The target was a TNase-like domain-containing protein, or possibly one domain of it, from a Candidatus Woesearchaeota archaeon. Its sequence was: MKAYYLLPLIILISSCSIYFEPEFNLTNEVRIYQVIDGDTFIASGGEYVRIIGIDAPEKKQEGYHEATDFLREFEGKTVILEEENKNRDKFGRLLRHAYVDNQSLAVALLENKHAVIYSSYNGTYYEEFLAAAK

The site lay across a group of strands and a neighbouring loop, and the binder was an antibody Fv that began as: VH: QVQLVQSGAEVKKPGSSVKVSCKASGYIDEYSSINWVRQAPGQGLEWMGEILLLDLDTYYNEKFKAKATITADKSTSTAYMELSSLRSEDTAVYYCARAELGTPKSFDYWGQGTTVTVSS VL: DIQMTQSPSSLSASVGDRVTITCRASQDINRFLNWYQQKPGKAPKLLIYYSFLLQSGVPSRFSGSGSGTDFTFTISSLQPEDIATYFCQQYDDYPLTFGGGTKVEIK

Computed backbone of the complex, before any changes:
Amino acid sequence: MKAYYLLPLIILISSCSIYFEPEFNLTNEVRIYQVIDGDTFIASGGEYVRIIGIDAPEKKQEGYHEATDFLREFEGKTVILEEENKNRDKFGRLLRHAYVDNQSLAVALLENKHAVIYSSYNGTYYEEFLAAAK
Amino acid sequence: QVQLVQSGAEVKKPGSSVKVSCKASGYIDEYSSINWVRQAPGQGLEWMGEILLLDLDTYYNEKFKAKATITADKSTSTAYMELSSLRSEDTAVYYCARAELGTPKSFDYWGQGTTVTVSS
Amino acid sequence: DIQMTQSPSSLSASVGDRVTITCRASQDINRFLNWYQQKPGKAPKLLIYYSFLLQSGVPSRFSGSGSGTDFTFTISSLQPEDIATYFCQQYDDYPLTFGGGTKVEIK
């Protein structure tokens, strides 16, 4: 087990409590700061992350609260992000696979019926996602 | 540093149309949007719509969907809003504003406003 | 549409006073709320985003708080240059909507 000590990145804002937490290690290792819905969260660096390959219910759709609450159990945890093909979507969100404690969040959401496979996804983990969705 | 510079004030007759421009001077990230906000005299702010600069997709407030057409020209870094079938209640100041996408920020740069006066 | 109810609609205070403005959303908007200052004849200026984050260059006497439906904007010590109208604005869902504004004046 390796422990990396980060020098804290001093966030620009004054002595008040108004700031985002700094990133801890590498750009691909962040914390889940706030879950937005079952496929989207804000990372500790302040950027939105959209989980690749799944589609969770949006607000006002059936299952939104269940999917969102499931993902909220991971708030505050360290997440490992993995880029596949495209860095960002048209809304500027980071497109990433996300892992907490070596568990794919996409797989967990699919297995618990909180998401479906995104309609056009045919990437690296497609077969794994098919198995998880059954 | 970005500045949004809007076209000048317009005085229009009812039934005519007007096209307001909003030119970005300086760098504007492609993961940005240009938003249009109106303010009638002595009134609050109303969001009219948004154009995403990456793909030029648009999102309208339903209230203004039949009134406004939002477009942009990436080659000139200019967004436009055309108001059709002008009526006296369309008299307002029209602002453009930039939003950075992918972070929890909103309207961080504003144009100076374009006054449109519709007189009968 | 998400309705933003802002109060009070106007207030008068003395220089150095603490000023508090509230905004209530008709549904849960998380922290997707901004605060703007608008001086007469000028475009709005972003002060606070994401409910509590101070925009670069904004004095620290301005602050925001809240999550869900109830939000507060505070000027800790009112200054003469703070005479303006203040607006909240949600960006959780389309259409983006503003509060009705709070006109702040000096007694």

With each chain numbered sequentially, rather than by an antibody convention, the target's strands offered Tyr33, Gln34, Ile36, Ile42, Gly46, Glu47 and Tyr48, while its loop ran from Arg88 to Arg93. All structures and binding outcomes here were computed, and none was tested by experiment. Each step modified the incumbent, the best design so far, and its replacements were kept only if the variant surpassed it.

The first step combined heavy-chain Tyr31→Glu with light-chain Asp92→Asn, and the predicted effect was strongly negative. Tyr31 had rested against the target's Arg88 and Gly92, and Asp92 had formed a salt bridge with its Lys59. The variant could not be placed reliably, so I could only infer that losing the ring, the charge or both mattered.

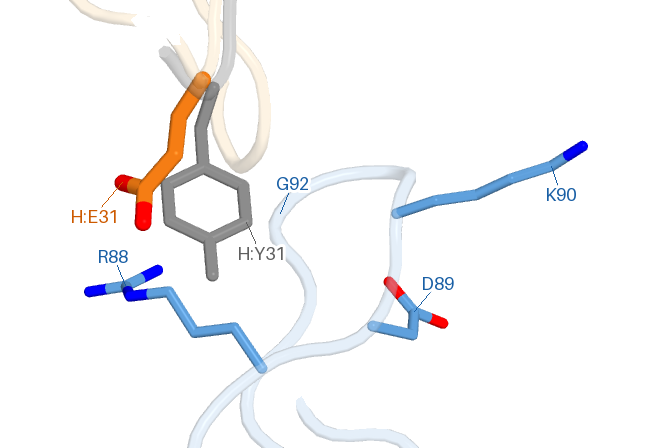
Heavy-chain Tyr31→Glu is laid onto the earlier pose near Arg88 and Gly92, with the old side chain gray, the new one orange and target residues blue. In every panel, a dashed line is a polar contact in that particular model; a bond that most other predictions lack is treated as absent in the text.

Heavy-chain Leu101→Tyr and Pro104→Thr together gave a far poorer predicted binder. These CDR-H3 residues had touched the target's Phe91 and Phe20, respectively. Both replacements brought hydroxyls to nonpolar contacts, and one removed proline's backbone restraint, but no dependable pose emerged to show which mattered.

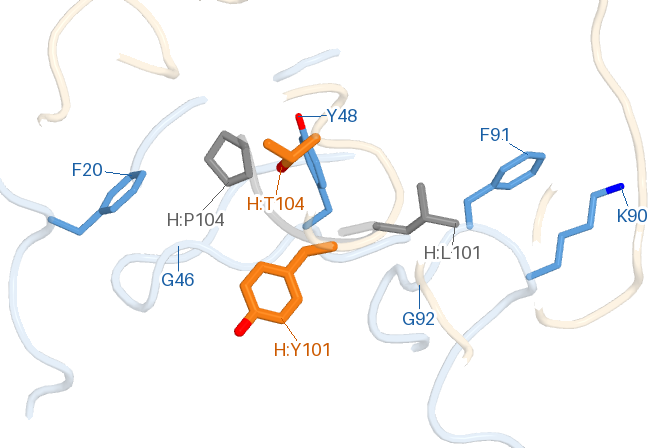
Heavy-chain Leu101→Tyr and Pro104→Thr are overlaid on the earlier pose, with target Phe20 and Phe91.

With heavy-chain Tyr31→Ile and light-chain Phe32→Leu, predicted affinity decreased sharply. Phe32, in CDR-L1, had covered the target's Ile36, Ile42 and Tyr48. Both new side chains were hydrophobic but lacked a broad, flat face, which may explain why the complex became uncertain.

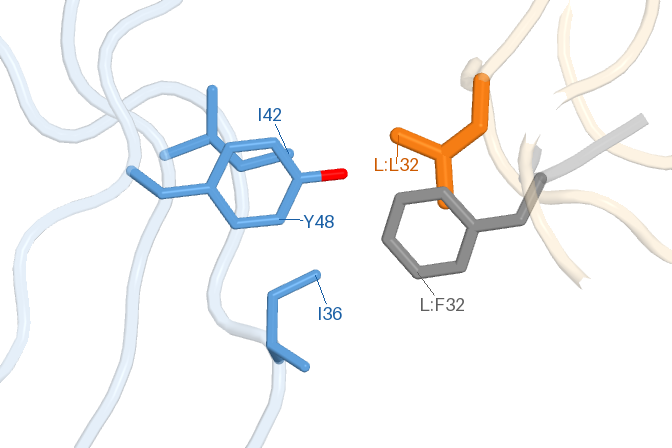
Light-chain Phe32→Leu is shown beside target Ile36, Ile42 and Tyr48.

Next came heavy-chain Leu52→Gln and Asp55→Glu with light-chain Tyr50→Thr, a set predicted to impair binding severely. Leu52 had leaned on the target's Lys90 and Phe91, and Asp55 had paired with Lys90. Tyr50 had met target Phe20, Tyr33 and Ile42 while hydrogen-bonding to Gln34, a span too great for threonine. With no trustworthy pose, the causes stayed entangled.

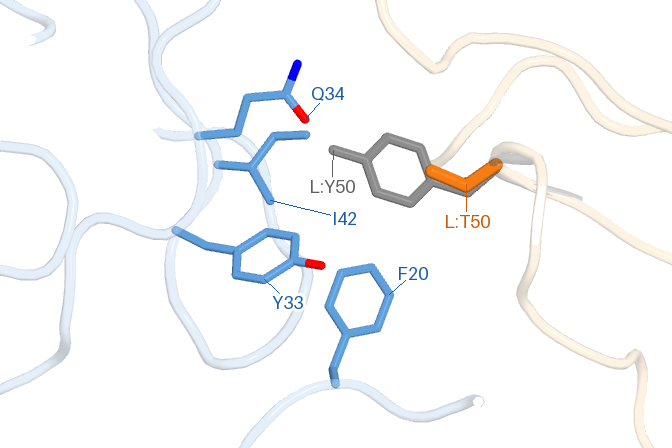
Light-chain Tyr50→Thr is set on the earlier pose among target Phe20, Tyr33, Gln34 and Ile42.

Heavy-chain Leu52→Glu, joined by light-chain Asp28→Thr and Phe52→Leu, made a much poorer predicted binder. Asp28's backbone had hydrogen-bonded to the target's Lys59, and Phe52 had touched its Ile18. Glutamate might have suited target Lys90, but it also put a charge beside Phe91. The binding geometry was too uncertain to check either idea.

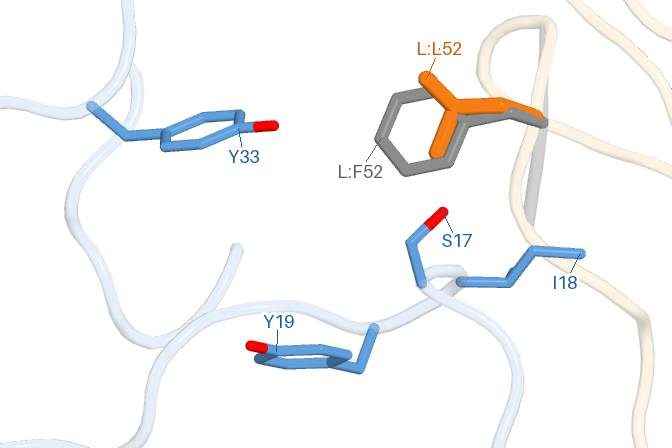
Light-chain Phe52→Leu is superimposed on the earlier pose near target Ile18 and Tyr33.

For heavy-chain Tyr31→Met and Leu101→Val, the predicted effect was heavily negative. Both original residues had pressed on the target's loop, at Arg88 and Gly92 and at Phe91. A flexible methionine and a shorter valine may have filled that surface less well, though no credible pose supported the inference.

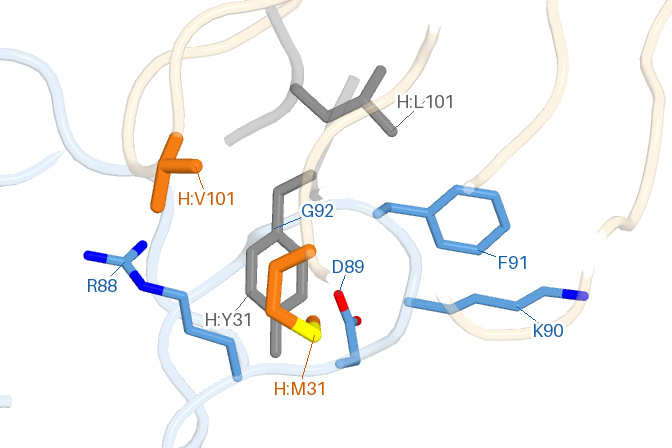
Heavy-chain Tyr31→Met and Leu101→Val appear against the target loop from Arg88 to Gly92.

Predicted affinity decreased steeply with heavy-chain Tyr31→Pro and light-chain Arg31→Tyr and Tyr50→Ser. Arg31 had hydrogen-bonded to the target's Tyr33, and the two original tyrosines had lain on the loop and the strands. Shrinking both could have loosened both sides of the interface, and the variant found no convincing placement.

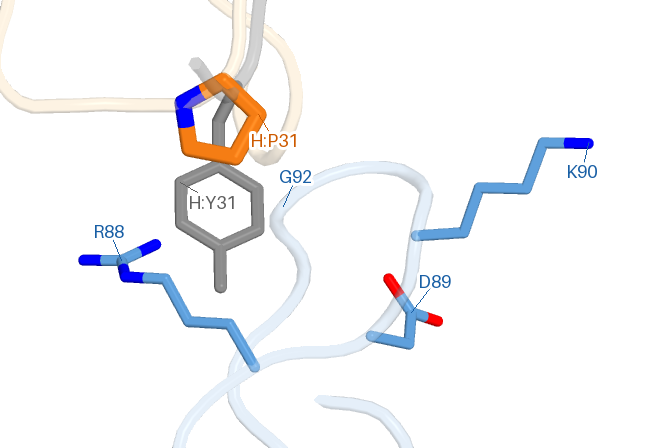
Heavy-chain Tyr31→Pro is drawn with target Arg88, Asp89, Lys90 and Gly92.

Heavy-chain Leu101→Trp with light-chain Asp92→Pro was predicted to impair binding greatly. Tryptophan may have crowded the target's Phe91, where leucine had fitted, and proline could not keep the salt bridge to its Lys59. The model settled on no reliable arrangement.

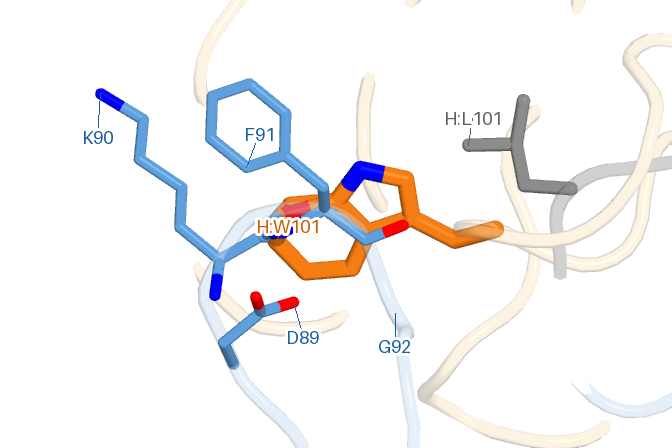
Heavy-chain Leu101→Trp is shown next to target Lys90, Phe91 and Gly92.

Heavy-chain Ala99→Met and Pro104→Ile, with light-chain Tyr91→Ile, gave a better predicted binder, which became the incumbent. Where Pro104 had touched the target's Phe20, Ile104 packed on Ile42 and formed a backbone hydrogen bond with Gly46. Isoleucine has the amide hydrogen that proline lacks, a plausible advantage beside a strand. Position 99 made no lasting contact before or after, and position 91 lost its slight brush with target Tyr48.

Nearby, light-chain Asn30 and Phe32 gained contacts with target Gln34, including a hydrogen bond from Asn30. Heavy-chain Thr103 eased away from Glu47, and light-chain Asp28 and Arg31 lost their hydrogen bonds. Ile104 offered the clearest explanation, but the credit belonged to the set.

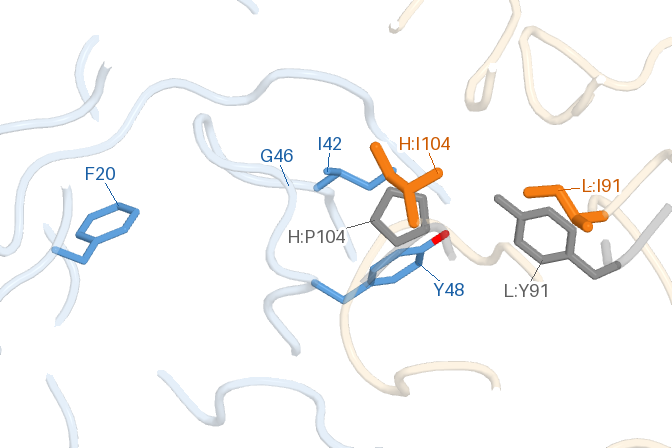
Heavy-chain Pro104→Ile and light-chain Tyr91→Ile are shown with target Phe20, Ile42, Gly46 and Tyr48.

The step pairing heavy-chain Gly102→Asp with light-chain Phe52→Leu had a large negative predicted effect. Gly102 had made backbone hydrogen bonds with the target's Tyr48 and Phe91. Aspartate instead formed a salt bridge with Arg88 and touched Gly92, while the Ile104–Gly46 and Asn30–Gln34 bonds vanished and light-chain Asp28 regained Lys59. Position 52 had no stable contact in either design, so I suspected that a side chain at 102 displaced the backbone.

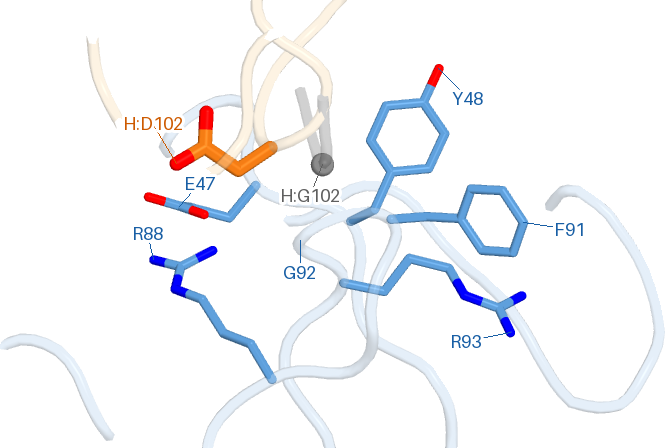
Heavy-chain Gly102→Asp is shown among target Tyr48, Arg88, Phe91 and Gly92.

Heavy-chain Leu52→Phe and Thr103→Ser with light-chain Phe32→Leu produced a far poorer predicted binder. Heavy-chain position 52 still met the target's Phe91, and 103 still only grazed Gly46 to Tyr48. Leu32, however, kept Gln34 while losing Ile36 and Ile42, and light-chain Asn30's hydrogen bond went too. Uncovering that hydrophobic patch seemed the likeliest cost.

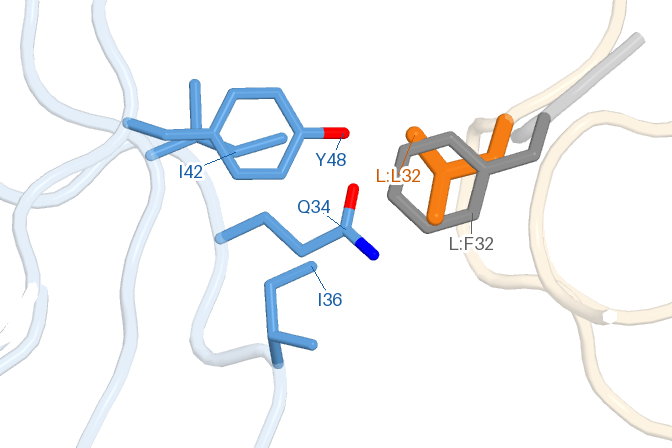
Light-chain Phe32→Leu is drawn with target Gln34, Ile36, Ile42 and Tyr48.

Under heavy-chain Leu101→Val and Thr103→Gln, predicted affinity decreased. Valine still reached the target's Phe91, glutamine turned a glancing contact into packing and a hydrogen bond with Glu47, and heavy-chain Ile104 added packing on Gly46. These contacts did not explain the decline.

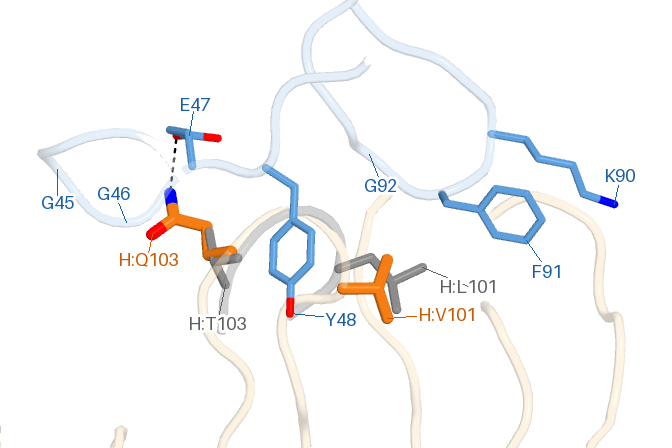
Heavy-chain Thr103→Gln and Leu101→Val appear with target Glu47, Tyr48 and Phe91.

Heavy-chain Leu101→Glu and light-chain Tyr50→Gln were predicted to impair binding drastically. Leu101 had lain against the target's Phe91, an unpromising neighbour for a carboxylate, and Tyr50 had hydrogen-bonded to its Gln34. Glutamine can make such bonds but has less reach. No well-defined complex remained to inspect.

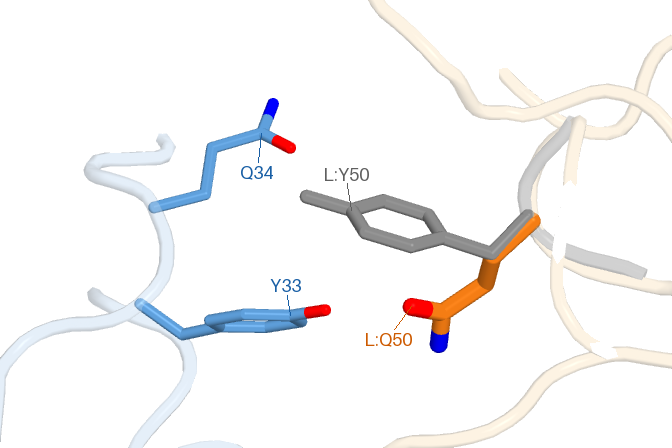
Light-chain Tyr50→Gln is placed on the earlier pose beside target Tyr33 and Gln34.

For heavy-chain Ser106→Gly and light-chain Tyr94→Lys, the predicted effect was positive, and both passed into the new incumbent. Neither position held a steady target contact before or after, and the only gain was heavy-chain Ile104 packing on the target's Gly46. Glycine might have let CDR-H3 settle differently, but the contacts left the reason open.

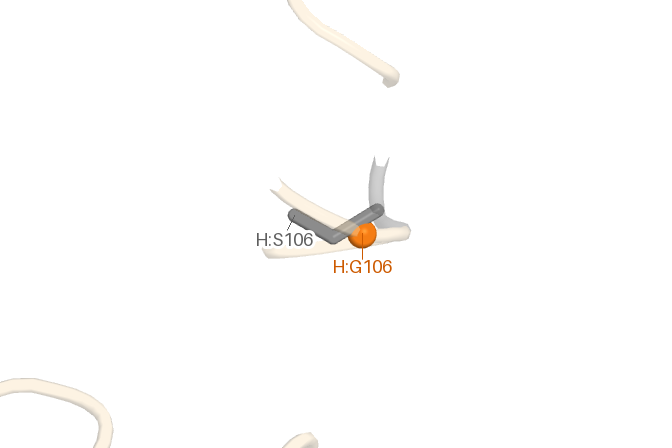
Heavy-chain Ser106→Gly is shown with the old binder laid onto the new pose and no target residue close enough to draw.

Heavy-chain Tyr31→Trp, Gly102→Tyr and Ile104→Thr yielded a much poorer predicted binder. Trp31 added the target's Phe91 to its contacts, and Thr104 stayed on Ile42 and Gly46, bonding to Gly46 through its side chain instead. Tyr102 packed on Tyr48, Phe91 and Arg93 but gave up glycine's backbone bonds. Heavy-chain Asp55 and Asp57 lost their salt bridges to Lys90, Leu54 shifted from Lys90 to Phe91, and light-chain Phe52 picked up Tyr33. The added bulk apparently bought packing at the expense of polar anchors.

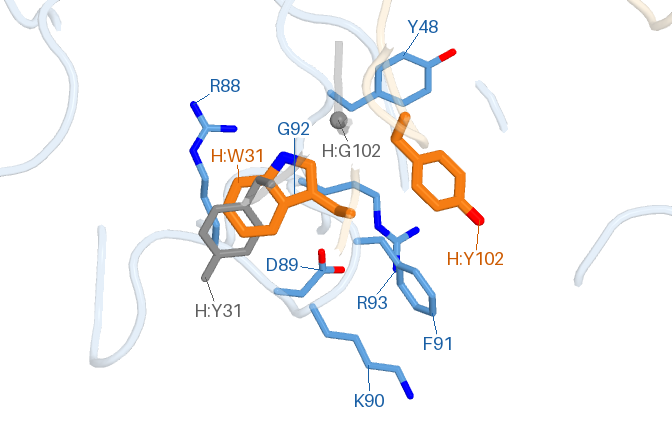
Heavy-chain Gly102→Tyr and Tyr31→Trp are shown with target Tyr48 and the loop from Arg88 to Arg93.

Heavy-chain Asp29→Asn, Tyr31→Leu and Leu54→Ala were predicted to impair binding. Leu31 preserved the contacts with the target's Arg88 and Gly92, but Asn29 lost a faint touch on Arg88, and Ala54 no longer reached Lys90. Light-chain Phe32 gained Tyr48, which seemingly did not make up for a looser hold on the loop.

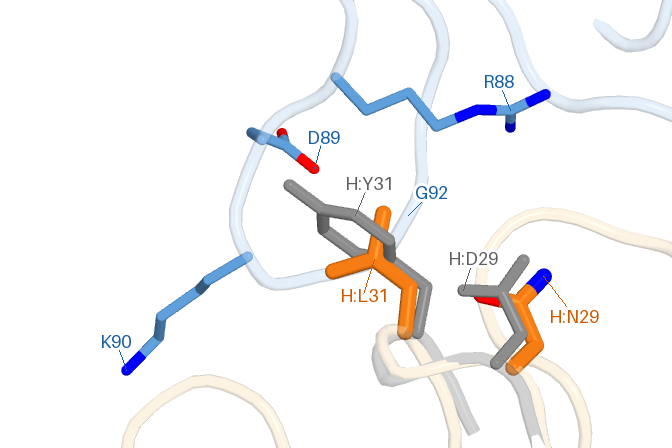
Heavy-chain Tyr31→Leu and Asp29→Asn are drawn near target Arg88, Lys90 and Gly92.

Light-chain Phe32→Ile and Tyr50→His left predicted affinity about unchanged, so the incumbent stayed. Ile32 gave up the target's Ile36 and Ile42 and merely skimmed Tyr48. His50 exchanged the Gln34 hydrogen bond for packing and a hydrogen bond with Tyr33. Heavy-chain Tyr59 gained a hydrogen bond to Lys90 and Ile104 reached Tyr48, so the gains may have offset the losses.

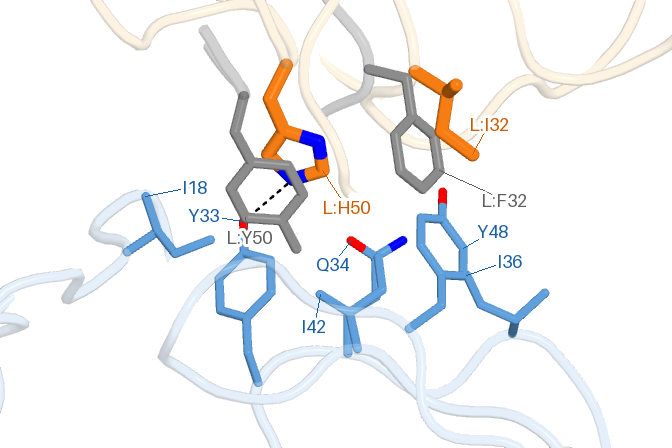
Light-chain Tyr50→His and Phe32→Ile appear with target Tyr33, Gln34, Ile36, Ile42 and Tyr48.

The best design thus carried heavy-chain Ala99→Met, Pro104→Ile and Ser106→Gly with light-chain Tyr91→Ile and Tyr94→Lys. It was a far better predicted binder than the start, with a confidently modelled interface, and its sequence was: VH: QVQLVQSGAEVKKPGSSVKVSCKASGYIDEYSSINWVRQAPGQGLEWMGEILLLDLDTYYNEKFKAKATITADKSTSTAYMELSSLRSEDTAVYYCARMELGTIKGFDYWGQGTTVTVSS VL: DIQMTQSPSSLSASVGDRVTITCRASQDINRFLNWYQQKPGKAPKLLIYYSFLLQSGVPSRFSGSGSGTDFTFTISSLQPEDIATYFCQQIDDKPLTFGGGTKVEIK

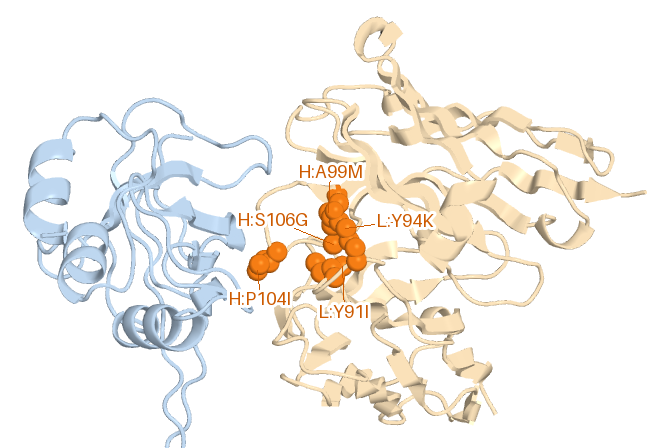
The whole final complex shows the target in pale blue, the binder in pale orange and the changed side chains as orange spheres.

So what did this target want? Since replacements always came in groups, each preference was an inference. The predictions favored a CDR-H3 lying close enough for backbone hydrogen bonds: glycine at heavy-chain 102 against the target's Tyr48 and Phe91, and hydrophobic isoleucine at 104 against Ile42 and Gly46. On the target's loop, they favored heavy-chain Tyr31 over Arg88 and Gly92, with Leu54 and the acidic Asp55 and Asp57 around Lys90. On the strands, they favored light-chain Phe32 over Ile36 and Ile42 and a hydrogen-bonding ring at 50, although isoleucine and histidine were tolerated there as a pair.

The predictions argued against side chains at heavy-chain 102, departures from tyrosine at 31 or leucine at 101, and leucine at light-chain 32 or non-aromatic residues at 50. Above all, they discouraged trading the backbone hydrogen bonds and the Lys90 salt bridges for extra side-chain contacts.